Researcher: Which surface of the target does this binder cover?

Modeller: A patch of bacterial dihydrofolate reductase where strands, loops and helices meet, mixing hydrophobic and charged side chains. The binder is a 66-residue helical minibinder. Its structures and binding outcomes are all computer predictions, not measurements.

Researcher: The target sequence is: MSTISIIAAIADNNAIGKNQQLLWHLPADMKHFKELTMGHAIIMGRKTFESLPNGPLPGRKNVVLTTYPEDFVNCFACESMHDALDLCDQEDEVFVMGGALVYRQALSRADKMYITRVHQTFENADAFFPVVDWEQWEEIEHQDFPADEKNAYPYSFHTYVRKK

The starting binder is: MPKTYEELKEEFYRRLRYIGYLGRTLTVGLENPERFSEEHFESLLRFFGKKIRELAELYEEVRRAA

Backbone model:
Amino acid sequence: MSTISIIAAIADNNAIGKNQQLLWHLPADMKHFKELTMGHAIIMGRKTFESLPNGPLPGRKNVVLTTYPEDFVNCFACESMHDALDLCDQEDEVFVMGGALVYRQALSRADKMYITRVHQTFENADAFFPVVDWEQWEEIEHQDFPADEKNAYPYSFHTYVRKK
Amino acid sequence: MPKTYEELKEEFYRRLRYIGYLGRTLTVGLENPERFSEEHFESLLRFFGKKIRELAELYEEVRRAA
Repeated sequence: MSTISIIAAIADNNAIGKNQQLLWHLPADMKHFKELTMGHAIIMGRKTFESLPNGPLPGRKNVVLTTYPEDFVNCFACESMHDALDLCDQEDEVFVMGGALVYRQALSRADKMYITRVHQTFENADAFFPVVDWEQWEEIEHQDFPADEKNAYPYSFHTYVRKK
Repeated sequence: MPKTYEELKEEFYRRLRYIGYLGRTLTVGLENPERFSEEHFESLLRFFGKKIRELAELYEEVRRAA
């Protein structure tokens, strides 16, 4: 049985992006994302996939959620989260990355969340992480980092697991 | 509301087109072995077979609704 894990970076105002792009450049978060997801399956929405600068993420099983799977012959495409999870049924852990609609679809199914909190408010964001009932989630790990020469904002890595 | 015969036929067509897509993706994998790992190709092939079995089950529903 696969563990279903949401992975996201969110700002203080719950923002995740604007115009289908991230609002920040944090190499430490990119490294953290790669370390967690390498060798695993990743489910994402079409717009998130198209925002990837180099196409499919290397070393991972890329699954795109879209109502037009015919457009995607160089990776896996599915019309529903159910089908995407079926395609990944032999994986130990399946990661779900944005955008906002895909996070919303995954939230009721997720067992874990790996959340990077970017300690900055980003005005004029147009995409936000869904509202979470945090009473249903237990934080099991947390690590804070200051801004530095390569990472312009303070940030924290959090791991949450669904209670019971 | 139960699905009508026409709704079942439309669903059958949709799933058949999706299976066609999976077949094209399998072909891309065979022609470009560096693009899909063996593990990813096996996963796709298993999923393809699963969707064919599901289509066969749907066909029986269509036939009974006719």

What does Tyr21Leu, in the binder's first helix, do?

Modeller: Predicted binding is greatly reduced. Tyr21 lies against the target's Pro69, Glu70 and Val73 and hydrogen-bonds to the backbone of Phe72, Cys75 and Ala77. With leucine, the binder cannot be placed reliably, perhaps because both ring and hydroxyl are gone.

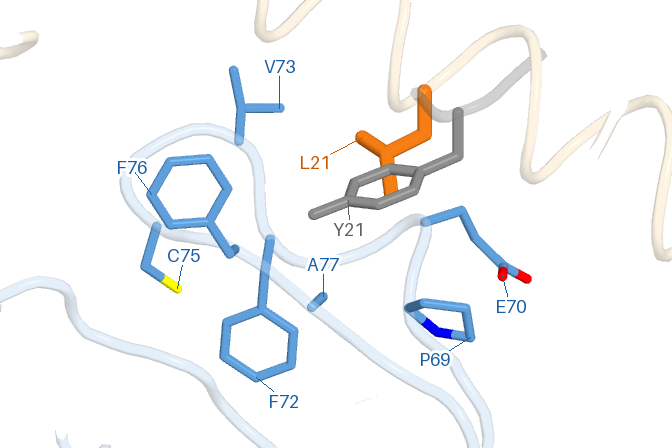
Tyr21Leu near target Pro69, Phe72 and Ala77, with the old side chain gray, the new one orange and target residues blue. Only one of the repeated predictions is pictured each time, with dashes for its possible hydrogen bonds; only those that persist from model to model count as bonds in the text.

Researcher: And Thr25Ser with Leu44Tyr, one in each helix?

Modeller: The pair is predicted to bind worse. Position 25 only grazes the target either way, and Tyr44 meets target Phe76 as leucine does. The binder's Tyr21 loses its packing against target Phe72 and Val73, but neither mutation can be singled out.

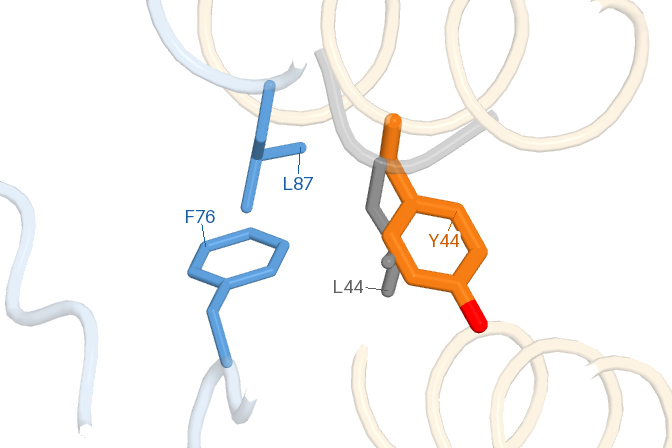
Leu44Tyr beside target Phe76 and Leu87.

Researcher: What about Leu44Met alone?

Modeller: Predicted binding is reduced. Methionine still rests against target Phe76, so the contacts offer no clear explanation.

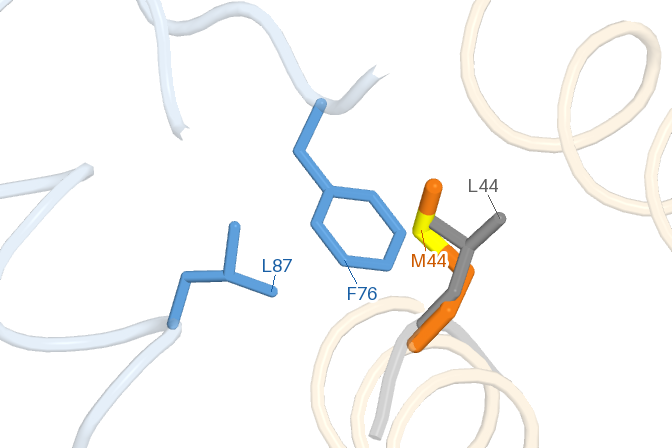
Leu44Met beside target Phe76 and Leu87.

Researcher: How does Ser43Trp fare, in the second helix?

Modeller: It is predicted to bind worse. Serine hydrogen-bonds to target Lys61 and the Leu87 backbone. Tryptophan keeps the backbone bond and presses against target Lys61, Phe76, Leu87 and Cys88, but the binder's Tyr21 and His40 lose some packing. The bulky ring may shift the binder.

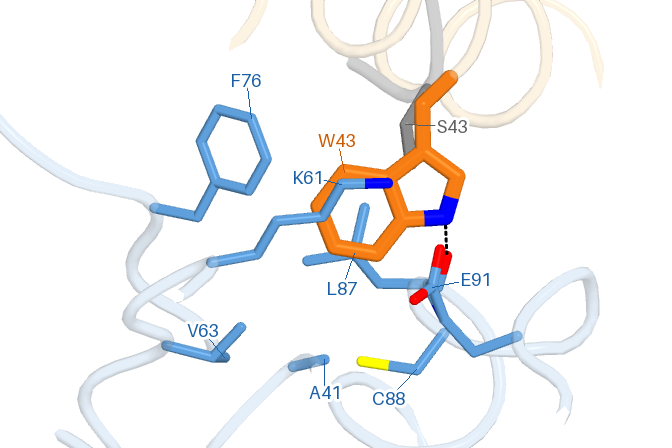
Ser43Trp among target Lys61, Phe76, Leu87 and Cys88.

Researcher: And Thr25Lys with Leu44Tyr?

Modeller: This round reduces predicted binding. Threonine's light touch and leucine's contact with target Phe76 give way to an uncertain placement, leaving the cause unresolved.

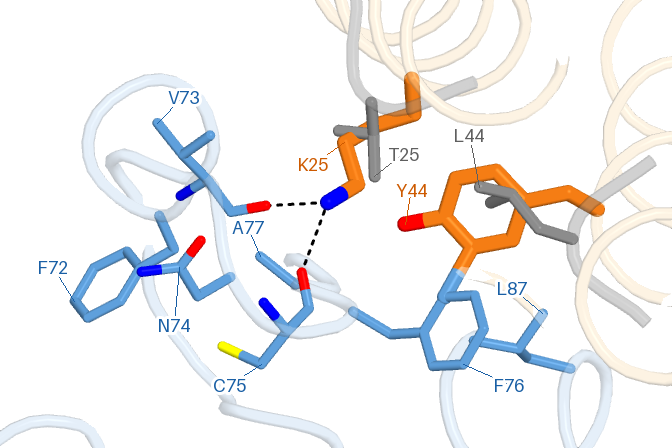
Thr25Lys and Leu44Tyr near target Val73, Cys75 and Phe76.

Researcher: What does His40Trp do in the second helix?

Modeller: Predicted binding is essentially unchanged, so the starting design remains the incumbent. Histidine touches target Lys61 and Phe76, while tryptophan keeps only Phe76. A hydrogen bond to the target's Leu87 backbone passes from binder Ser43 to Arg46.

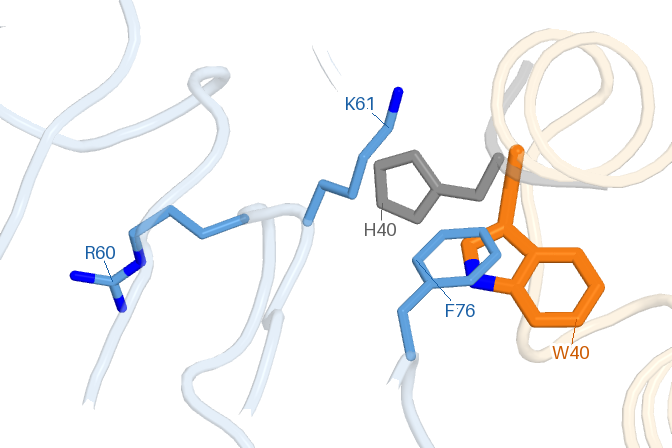
His40Trp near target Arg60, Lys61 and Phe76.

Researcher: Take Tyr18Arg in the first helix, with Arg35Lys in the loop.

Modeller: That design is predicted to bind far worse. Tyr18 sits against target Pro69 and Cys78 and hydrogen-bonds to the Ala77 backbone, while Arg35 bonds to target Asn74. No dependable arrangement emerges afterwards. Losing the aromatic ring is a plausible cause, though the mutations are not separated.

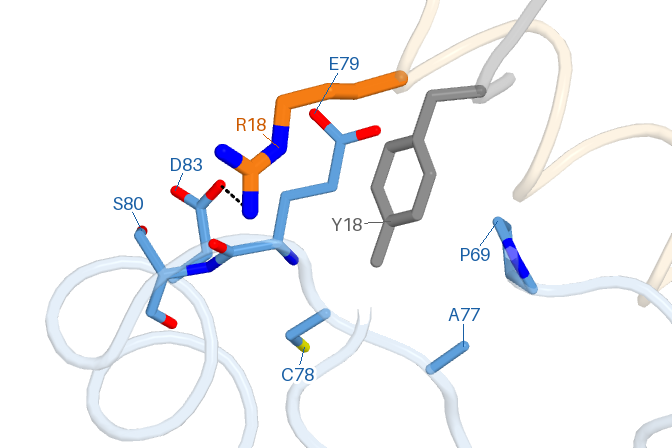
Tyr18Arg near target Pro69, Ala77 and Cys78.

Researcher: What about Ser43Met?

Modeller: Predicted binding is improved, and this becomes the incumbent. Serine's hydrogen bonds are traded for packing against target Lys61, Phe76, Leu87 and Cys88, and binder Glu39 gains a salt bridge to Lys61. Tryptophan makes those contacts too, but flexible methionine seems to fit this largely hydrophobic spot without disturbing packing elsewhere.

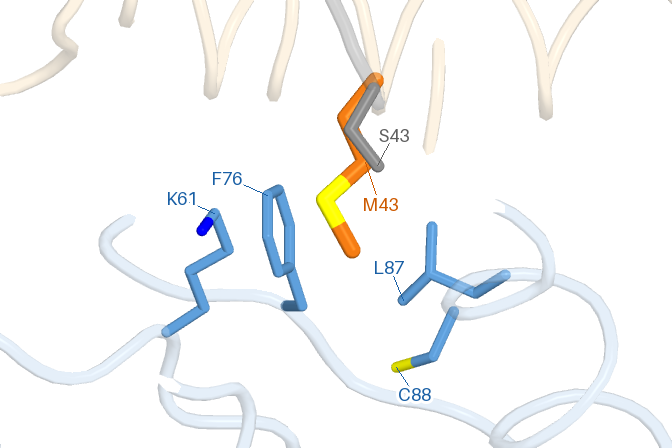
Ser43Met among target Lys61, Phe76, Leu87 and Cys88.

Researcher: And Arg35Ile in the loop?

Modeller: Predicted binding stays about level, and the mutation is not kept. In this incumbent, arginine only brushes target Asn74. Isoleucine settles against it, and binder Phe36 gains contact with target Cys75, without evident benefit.

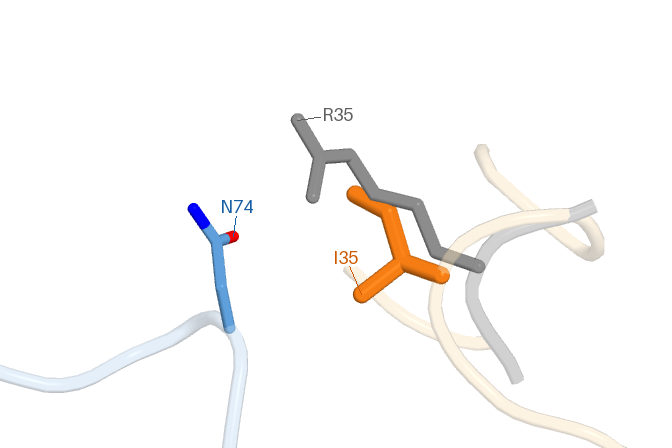
Arg35Ile beside target Asn74.

Researcher: How about Val28Leu, in the first helix?

Modeller: It is predicted to bind worse. Valine nestles against target Val73, whereas leucine hardly meets it, and binder Tyr21 loses packing against target Phe72 and Val73. The longer side chain probably fits this target loop less well.

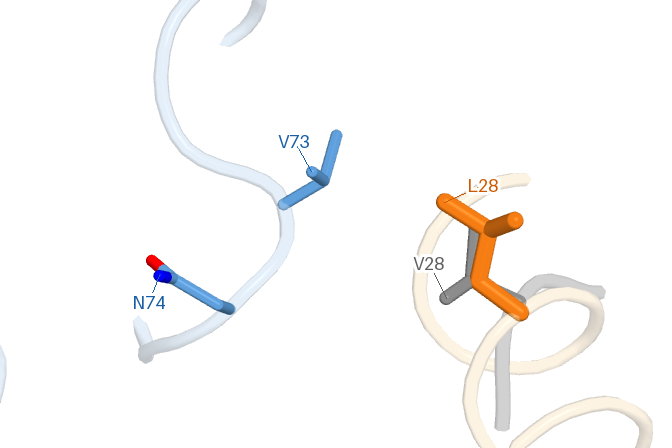
Val28Leu near target Val73 and Asn74.

Researcher: And Arg17Gln, in the same helix?

Modeller: Predicted binding is about the same, so the incumbent stands. Both side chains merely skim target Glu70, suggesting a peripheral position, although binder Lys51 loses a salt bridge to target Asp86.

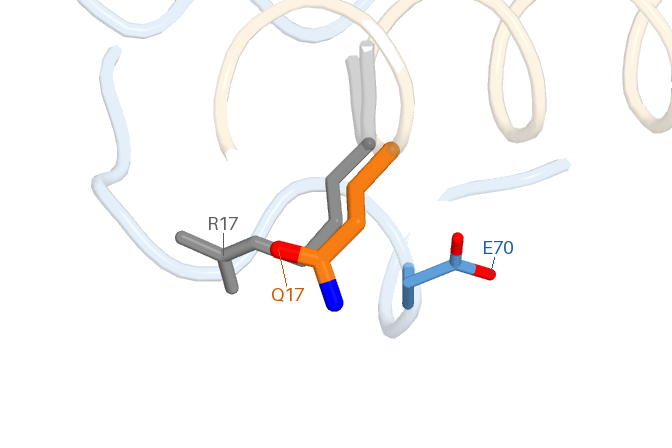
Arg17Gln beside target Glu70.

Researcher: What happens with Met43Phe?

Modeller: Predicted binding is sharply reduced. Methionine lies among target Lys61, Phe76, Leu87 and Cys88, but the phenylalanine variant has no trustworthy placement. Together with the tryptophan result, this suggests that rigid aromatic rings suit the spot poorly.

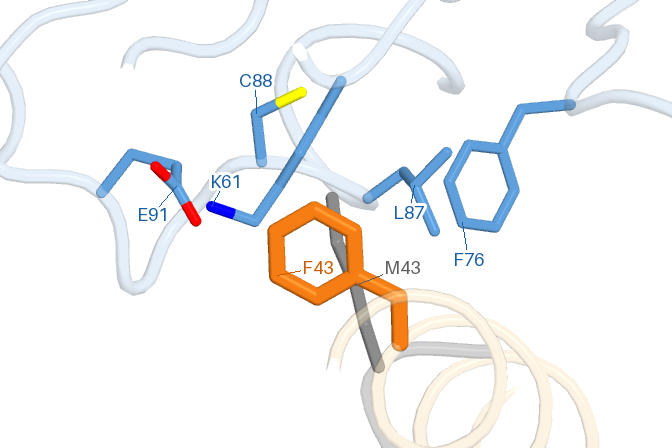
Met43Phe among target Lys61, Phe76, Leu87 and Cys88.

Researcher: And Leu44Val next door?

Modeller: There is little change in predicted binding, and leucine stays. Valine still reaches target Phe76, though binder Met43 no longer does. Given the result with Leu44Met, position 44 may prefer compact, branched side chains.

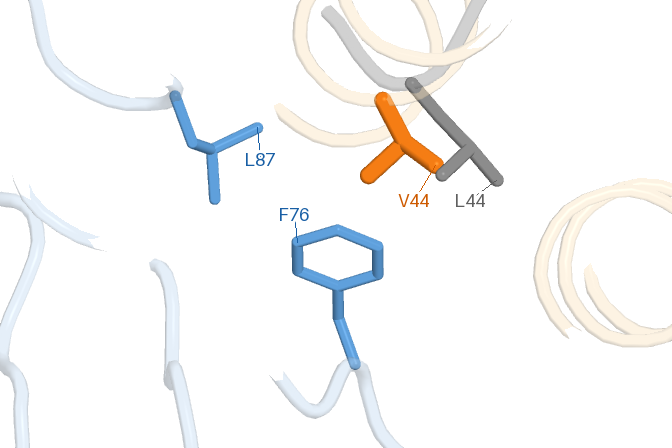
Leu44Val beside target Phe76 and Leu87.

Researcher: What does Thr25Asp do?

Modeller: It is predicted to bind better and joins Met43 in the incumbent. Like threonine, aspartate only grazes target Phe72 and Val73. However, binder Arg24 now lies against target Glu70 and hydrogen-bonds to the backbone of Glu70 and Phe72, while binder Tyr21 releases Phe72 and Val73. The effect looks indirect, with the negative charge perhaps orienting the neighbouring arginine.

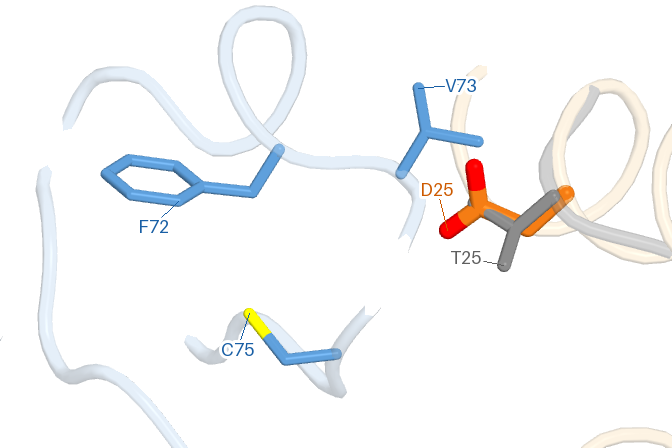
Thr25Asp near target Phe72, Val73 and Cys75.

Researcher: And Arg35Ile together with His40Gln?

Modeller: Predicted binding is improved, and both are carried forward. Ile35 replaces a hydrogen bond to target Asn74 with packing. Gln40 touches target Lys61 and Phe76, where the incumbent's histidine meets only Phe76. Binder Phe36 gains target Cys75 and Phe76, though some contacts elsewhere lapse, including binder Val28 against target Val73. Arg35Ile alone is neutral in an earlier design, so glutamine or the combination may matter, but His40Gln is never isolated.

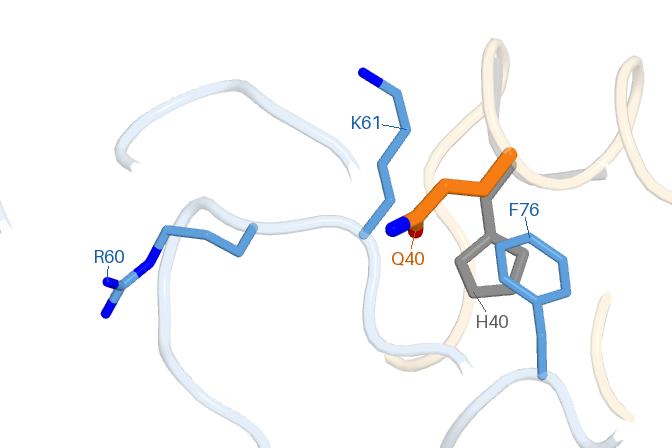
His40Gln near target Arg60, Lys61 and Phe76.

Researcher: What about Glu39Asp with Lys50Tyr, both in the second helix?

Modeller: Predicted binding is effectively unchanged, and neither is kept. Asp39 retains the salt bridge to target Lys61 but not the packing. Tyr50 exchanges salt bridges with target Asp86 and Asp89 for packing against both and a hydrogen bond to Asp89. Binder Arg46 gains a salt bridge as Lys51 loses one, so the trades may cancel.

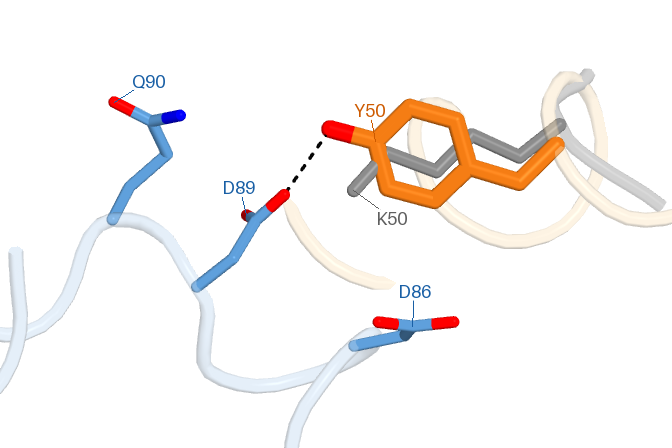
Lys50Tyr near target Asp86, Asp89 and Gln90.

Researcher: Which design comes out best overall?

Modeller: The one carrying Thr25Asp, Arg35Ile, His40Gln and Ser43Met. It is predicted to bind far better than the start, with a confidently modelled interface.

Its sequence is: MPKTYEELKEEFYRRLRYIGYLGRDLTVGLENPEIFSEEQFEMLLRFFGKKIRELAELYEEVRRAA

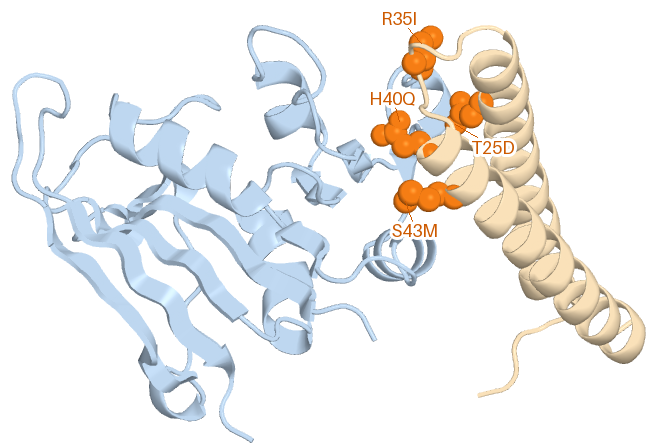
The final complex, with the target pale blue, the binder pale orange and side chains that differ from the start as orange spheres.

Researcher: So what does this target want from a binder?

Modeller: On the first helix, the predictions favor tyrosines at 18 and 21 against target Pro69, and Asp25 beside an Arg24 that bonds to the target's backbone. Around target Phe76, they favor the binder's Phe36, a flexible hydrophobic Met43, leucine or valine at 44, and Gln40 in combination with Ile35. Further along, binder Phe47 covers target Leu87, while Lys50 and Lys51 complement the target's acidic Asp83, Asp86 and Asp89, although the charge at 50 appears replaceable.

The predictions argue against aromatic rings at 43, leucine at 21 or 28, and methionine at 44. Arginine at 18 and tyrosine at 44 are also suspect, though both appear only alongside other mutations.